Editing an antibody against a SPOR domain

The target is a SPOR domain-containing protein from Paenacidovorax monticola. The binder, an antibody Fv, sits across its strands and neighbouring loops.

Target sequence: MQAKRYYITVGVFADGANARKVDKQLRQAKLPTQVQTVGTNKGEYTRVRAGPFRKASEARAAARRIRAMGLEAVVFQQR

Starting binder: VH: QVQLVQSGGGVVQPGRSLKLSCLASGYIPKKAWFNWVKQRPGRGLEWIGRIKYIDGKTHYNQDFKDRFTISRDKSKNTLYLQMNSLRPEDTAVYYCAREAHHALLDWGQGTLVTVSS VL: DIQMTQSPSTLSASVGDRVTITCKASENIGIFVSWYQQKPGKAPKLLIYGADLLLTGVPSRFSGSGSGTDFTLTISSLQPDDFATYYCGQLLNARATFGQGTKVEVK

Nothing here is measured: every structure and every effect on binding comes from a model. Numbering runs sequentially along each chain. Binder residues are marked heavy-chain or light-chain, and unmarked residues belong to the target. Each mutant is built on, and compared with, the best design so far, called the template.

1. Is binding lower or higher after changing light-chain glutamate 27 to lysine and glycine 50 to alanine? Prediction: lower. Light-chain Glu27, in CDR-L1, forms a salt bridge with Lys42. Lysine breaks it and brings like charges together, a plausible cause. Light-chain position 50 only grazes Arg47 either way.

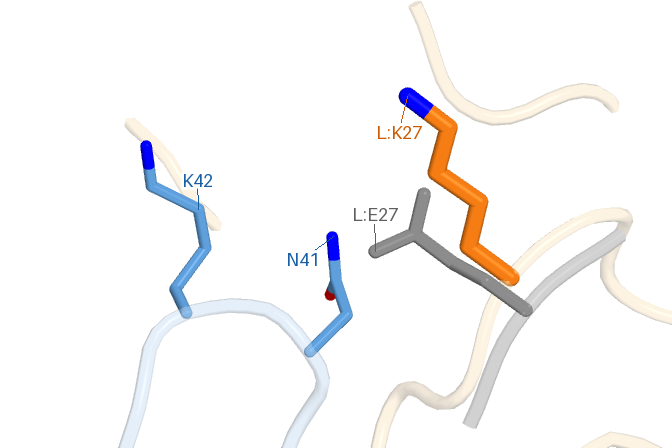
Light-chain glutamate 27 to lysine beside Asn41 and Lys42, with the old side chain gray, the new one orange and target residues blue. Only one of the repeated predictions is pictured each time, with dashes for its possible hydrogen bonds; a bond that most other predictions lack is treated as absent in the text.

2. Suppose only improved binding counts. Does light-chain asparagine 28 to valine with leucine 54 to valine qualify? Prediction: no, binding drops sharply. Both positions keep their backbone hydrogen bonds, to Asn41 and Gln77 respectively, and add contacts with Thr40 and Arg79. However, Lys42 loses its salt bridge and its contact with light-chain Ile2, which may outweigh those additions.

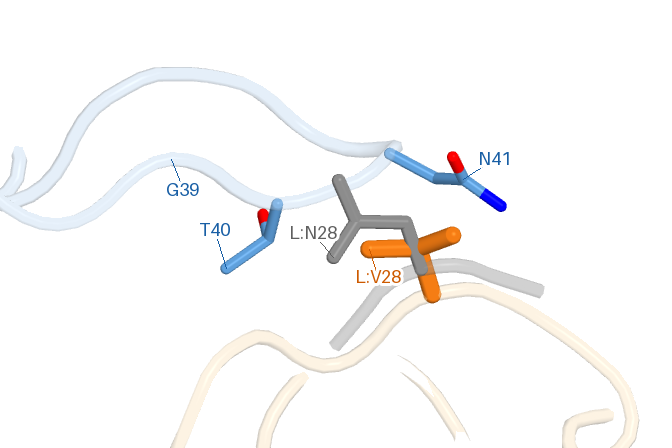
Light-chain asparagine 28 to valine, with Gly39, Thr40 and Asn41.

3. How would you rate light-chain glycine 50 to alanine with leucine 54 to tryptophan: helps, hurts or neutral? Prediction: hurts. The CDR-L2 tryptophan reaches Arg79, as do nearby backbone hydrogen bonds, while the alanine hardly meets Arg47. Light-chain Tyr49 loses its hydrogen bond to Thr9 and its contact with Val74, apparently a poor trade.

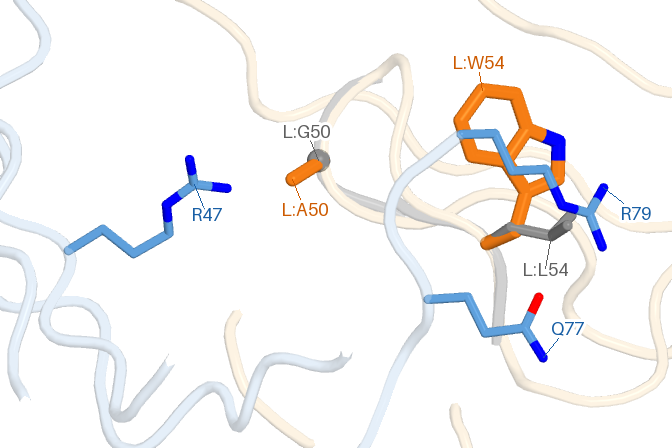
Light-chain leucine 54 to tryptophan and glycine 50 to alanine, with Arg47, Gln77 and Arg79.

4. Is heavy-chain proline 29 to valine with alanine 100 to valine a gain, a loss or a wash? Prediction: a gain. The old residues, in CDR-H1 and CDR-H3, only skim the target. Both valines rest against Glu72, and the second also against Val74, suggesting that branched side chains fill spare room. Both edits enter the template.

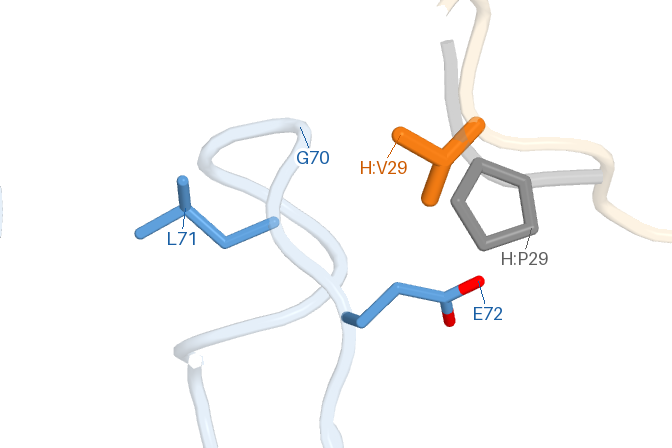
Heavy-chain proline 29 to valine, with Gly70, Leu71 and Glu72.

5. Does light-chain asparagine 28 to leucine with tyrosine 49 to methionine strengthen or weaken binding? Prediction: it weakens it. Leucine preserves the contacts with Thr40 and Asn41. The framework tyrosine hydrogen-bonds to Thr9 and lies against Val74 and Phe76, whereas methionine, lacking ring and hydroxyl, scarcely reaches the target. That is the more visible cost.

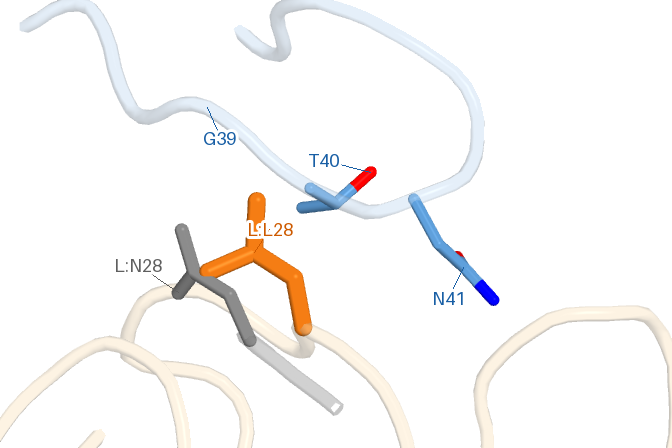
Light-chain asparagine 28 to leucine, with Gly39, Thr40 and Asn41.

6. Is binding lower or higher after light-chain isoleucine 31 to proline and asparagine 93 to aspartate? Prediction: higher. In CDR-L3, aspartate turns a simple contact with Lys42 into a salt bridge, and light-chain Leu92 now meets that lysine too. Proline keeps the Val38 contact and may stiffen CDR-L1, where light-chain Phe32 now reaches Arg47. Both edits are carried forward.

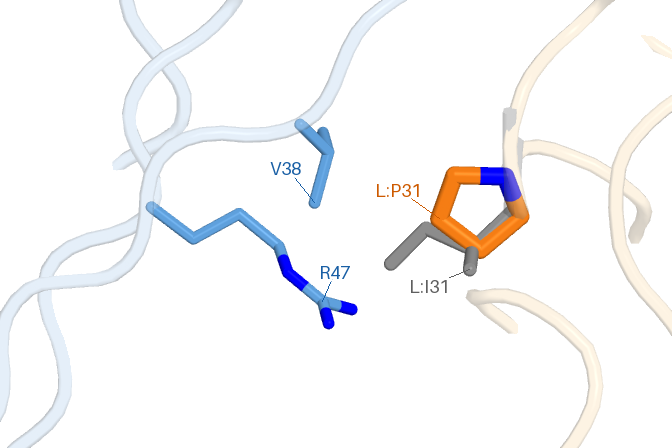
Light-chain isoleucine 31 to proline, with Val38 and Arg47.

7. Does heavy-chain histidine 101 to phenylalanine with light-chain threonine 56 to tyrosine qualify as an improvement? Prediction: it does, binding rises. Phenylalanine gives up a hydrogen bond to the Thr9 backbone but covers the same largely nonpolar patch: Thr9 through Val12, Glu72 and Val74. Tyrosine trades Phe76 for the helix residues Ala56 and Arg60, and adds a backbone hydrogen bond with Val75. Both join the template, with the credit undivided.

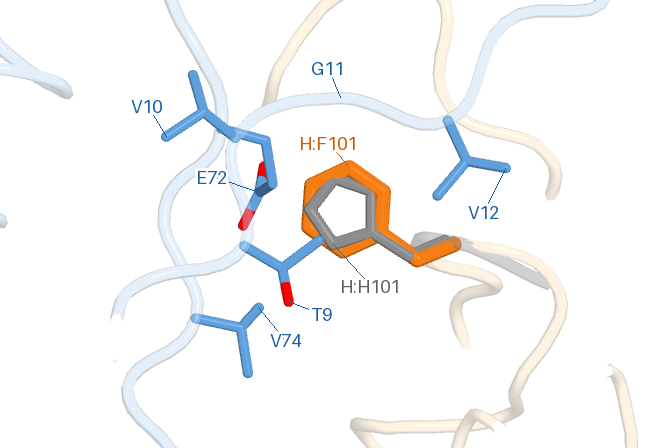
Heavy-chain histidine 101 to phenylalanine, with Thr9, Val10, Gly11, Val12, Glu72 and Val74.

8. Does light-chain phenylalanine 32 to histidine with tyrosine 56 to methionine help, hurt or do neither? Prediction: it hurts badly. Methionine keeps the tyrosine's contacts. Light-chain Phe32 spans Val12, Val38, Thr40, Tyr45 and Arg47, but the smaller, more polar histidine retains only Tyr45, making it the likelier cause.

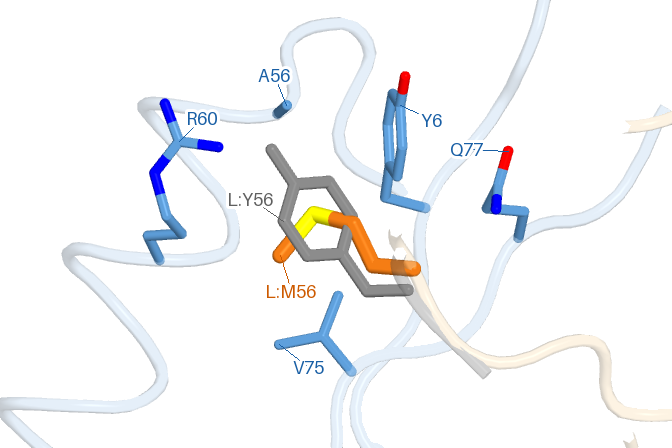
Light-chain tyrosine 56 to methionine, with Tyr6, Ala56, Arg60, Val75 and Gln77.

9. What about heavy-chain phenylalanine 101 to alanine with light-chain leucine 53 to valine: gain, loss or wash? Prediction: a loss. Valine still meets Phe76, but alanine only brushes Thr9 and Val12, probably leaving the ring's patch bare. The backbone hydrogen bond between light-chain Leu54 and Gln77 also disappears.

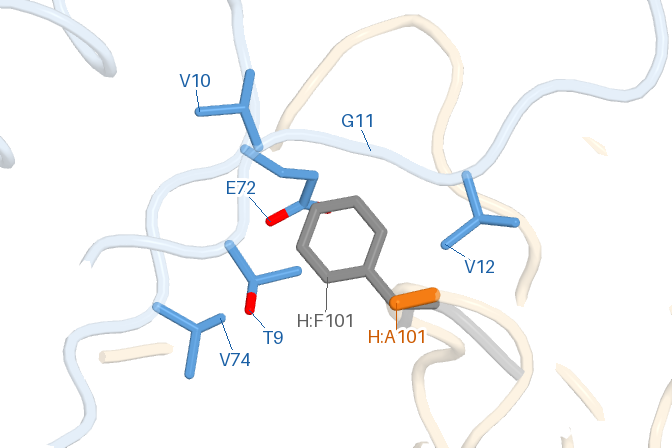
Heavy-chain phenylalanine 101 to alanine, with Thr9 through Val12, Glu72 and Val74.

10. Is binding strengthened or weakened by heavy-chain valine 100 to histidine with light-chain asparagine 28 to leucine? Prediction: weakened. Histidine touches Val74 in place of Glu72, while leucine keeps the Thr40 contact and the backbone hydrogen bond with Asn41. These modest shifts do not clearly explain the result.

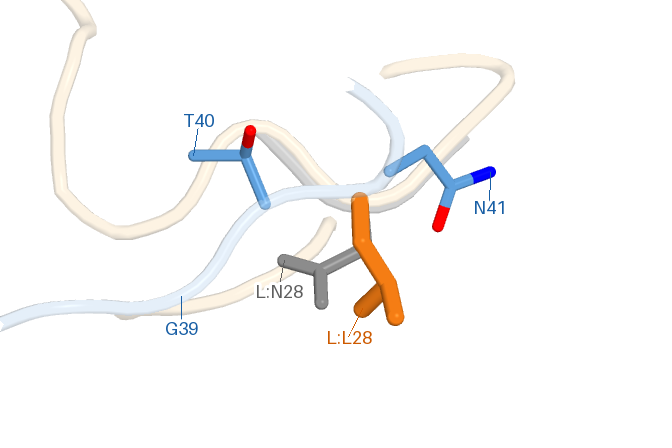
Light-chain asparagine 28 to leucine, with Gly39, Thr40 and Asn41.

11. Is binding lower or higher after light-chain proline 31 to isoleucine and aspartate 93 to asparagine? Prediction: lower. This undoes mutant 6. The aspartate's salt bridge to Lys42 goes, as does the contact of light-chain Phe32 with Arg47. The reversal supports the pair without separating its members.

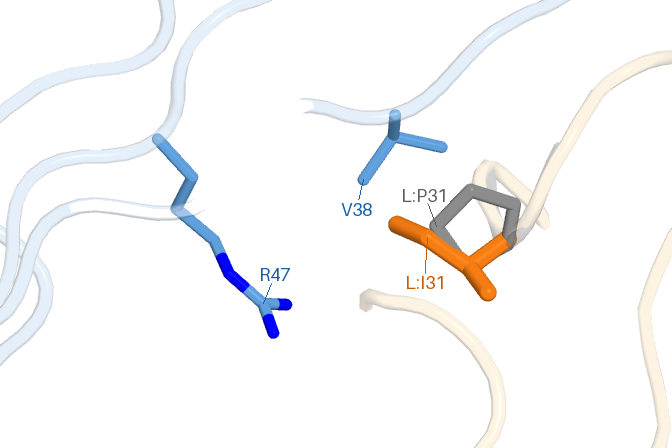
Light-chain proline 31 to isoleucine, with Val38 and Arg47.

12. Does heavy-chain phenylalanine 101 to asparagine with light-chain asparagine 28 to lysine qualify as an improvement? Prediction: no, binding falls. The new asparagine reaches only Thr9 and Val12 and, like alanine, seems too small for this patch. Lysine keeps the backbone hydrogen bond with Asn41 but leaves Thr40.

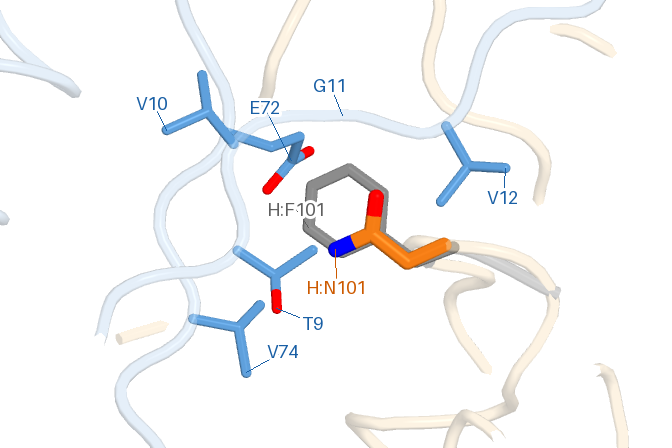
Heavy-chain phenylalanine 101 to asparagine, with Thr9 through Val12, Glu72 and Val74.

13. How would you rate heavy-chain tyrosine 27 to phenylalanine with light-chain tyrosine 56 to glutamate? Prediction: neutral. Without the hydroxyl, hydrogen bonds to the Arg67 and Leu71 backbones vanish, though the ring touches both residues and Glu72. Glutamate leaves Ala56 but forms a salt bridge with Arg60. Gains and losses may cancel, and the template stays.

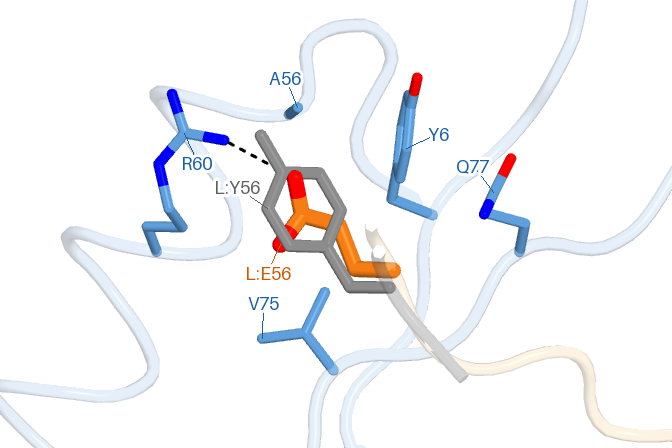
Light-chain tyrosine 56 to glutamate, with Tyr6, Ala56, Arg60, Val75 and Gln77.

14. Is heavy-chain phenylalanine 101 to histidine with histidine 102 to lysine a gain, a loss or a wash? Prediction: a wash. Histidine covers the same patch as phenylalanine and restores the hydrogen bond to the Thr9 backbone, while lysine keeps Val12 and adds Tyr45. Either ring may serve, unless lysine masks a small cost. Neither edit is kept.

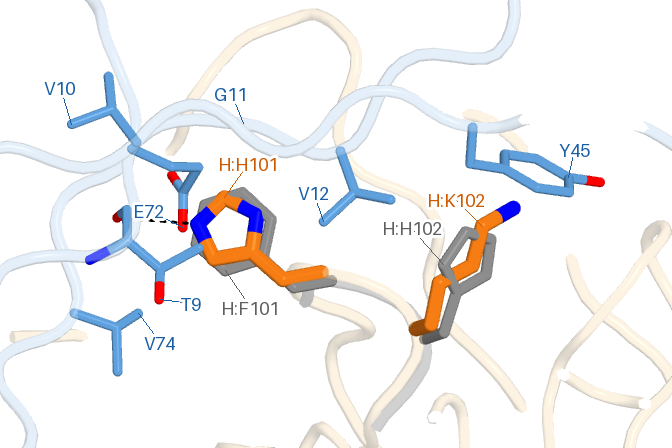
Heavy-chain phenylalanine 101 to histidine and histidine 102 to lysine, with Thr9 through Val12, Tyr45, Glu72 and Val74.

15. Does heavy-chain valine 29 to asparagine with light-chain proline 31 to tyrosine strengthen or weaken binding? Prediction: it weakens it. The polar asparagine makes only faint contact where valine leans on Glu72. Tyrosine keeps Val38 and reaches Arg47, but light-chain Phe32 loses that arginine. Either change could be responsible.

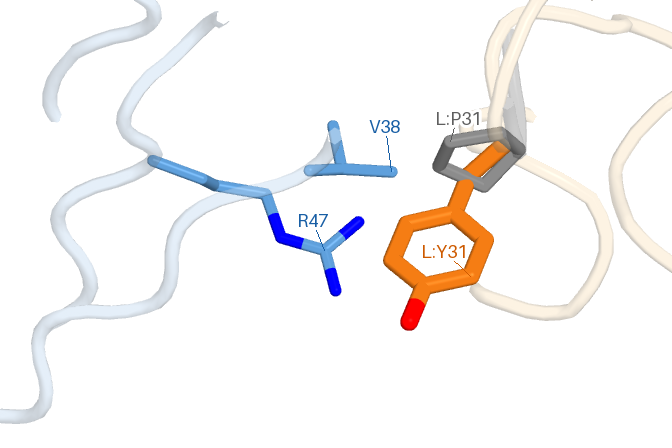
Light-chain proline 31 to tyrosine, with Val38 and Arg47.

16. Is binding lower or higher after heavy-chain phenylalanine 101 to histidine and light-chain proline 31 to isoleucine? Prediction: lower. Histidine again covers the patch and isoleucine still meets Val38, but light-chain Phe32 parts from Arg47. Since this histidine is tolerated in mutant 14, suspicion falls on losing the proline, which may position the neighbouring ring.

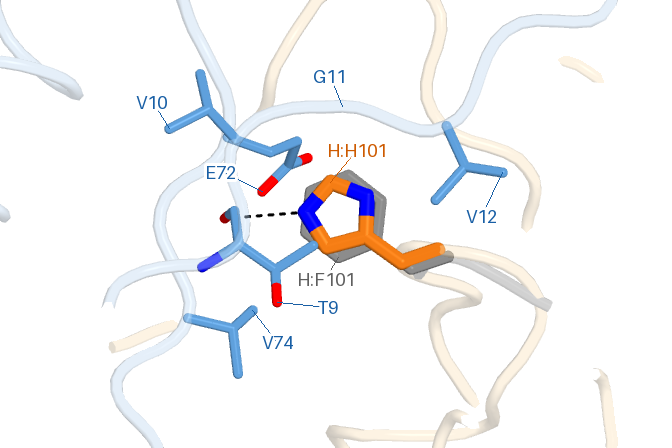
Heavy-chain phenylalanine 101 to histidine, with Thr9 through Val12, Glu72 and Val74.

17. Does heavy-chain valine 29 to tyrosine with tyrosine 53 to leucine qualify as an improvement? Prediction: no, binding is flat. The new tyrosine extends from Glu72 to Gly70 and Leu71 without evident benefit. Heavy-chain position 53, in CDR-H2, has no consistent contact before or after. The template stands.

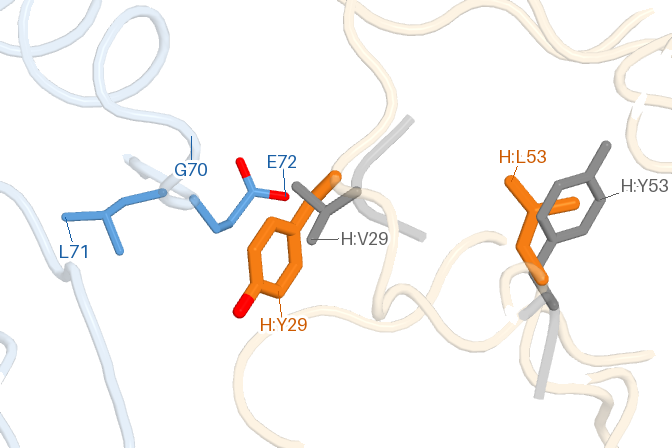
Heavy-chain valine 29 to tyrosine and tyrosine 53 to leucine, with Gly70, Leu71 and Glu72.

The best design is mutant 7, carrying heavy-chain Val29, Val100 and Phe101 and light-chain Pro31, Tyr56 and Asp93. It is predicted to bind far better than the starting antibody, through a confidently modelled interface.

Final binder: VH: QVQLVQSGGGVVQPGRSLKLSCLASGYIVKKAWFNWVKQRPGRGLEWIGRIKYIDGKTHYNQDFKDRFTISRDKSKNTLYLQMNSLRPEDTAVYYCAREVFHALLDWGQGTLVTVSS VL: DIQMTQSPSTLSASVGDRVTITCKASENIGPFVSWYQQKPGKAPKLLIYGADLLLYGVPSRFSGSGSGTDFTLTISSLQPDDFATYYCGQLLDARATFGQGTKVEVK

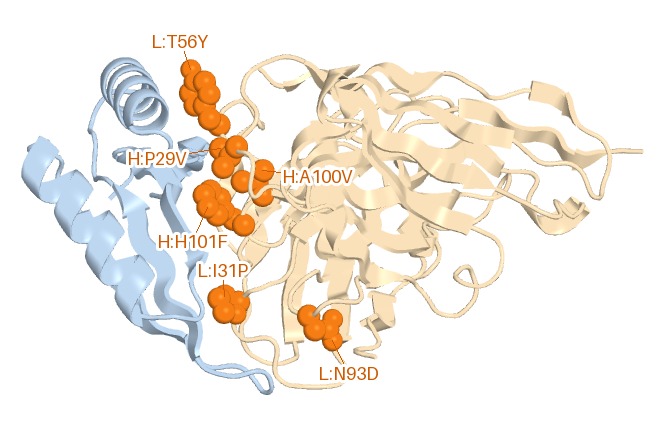
The final complex, with the target pale blue, the binder pale orange and side chains that differ from the start as orange spheres.

What does this target want? Because the edits come in pairs, individual preferences are inferences. The predictions favor a ring, phenylalanine or perhaps histidine, at heavy-chain 101 over Thr9 through Val12, phenylalanine at light-chain 32 beside proline at 31, and tyrosine at light-chain 49 against Thr9, Val74 and Phe76. They favor acids at light-chain 27 and 93 for Lys42, and valines at heavy-chain 29 and 100 beside Glu72, which keeps its salt bridge with heavy-chain Arg98. Light-chain 56 appears to accept tyrosine or glutamate near Arg60, and heavy-chain 29 also tolerates tyrosine.

The predictions argue against small residues at heavy-chain 101, histidine at light-chain 32 and a positive charge facing Lys42. Every mutant replacing light-chain Asn28, Gly50 or Leu54 also fares worse, so those are best left alone, especially where a new contact at the edge costs an established one.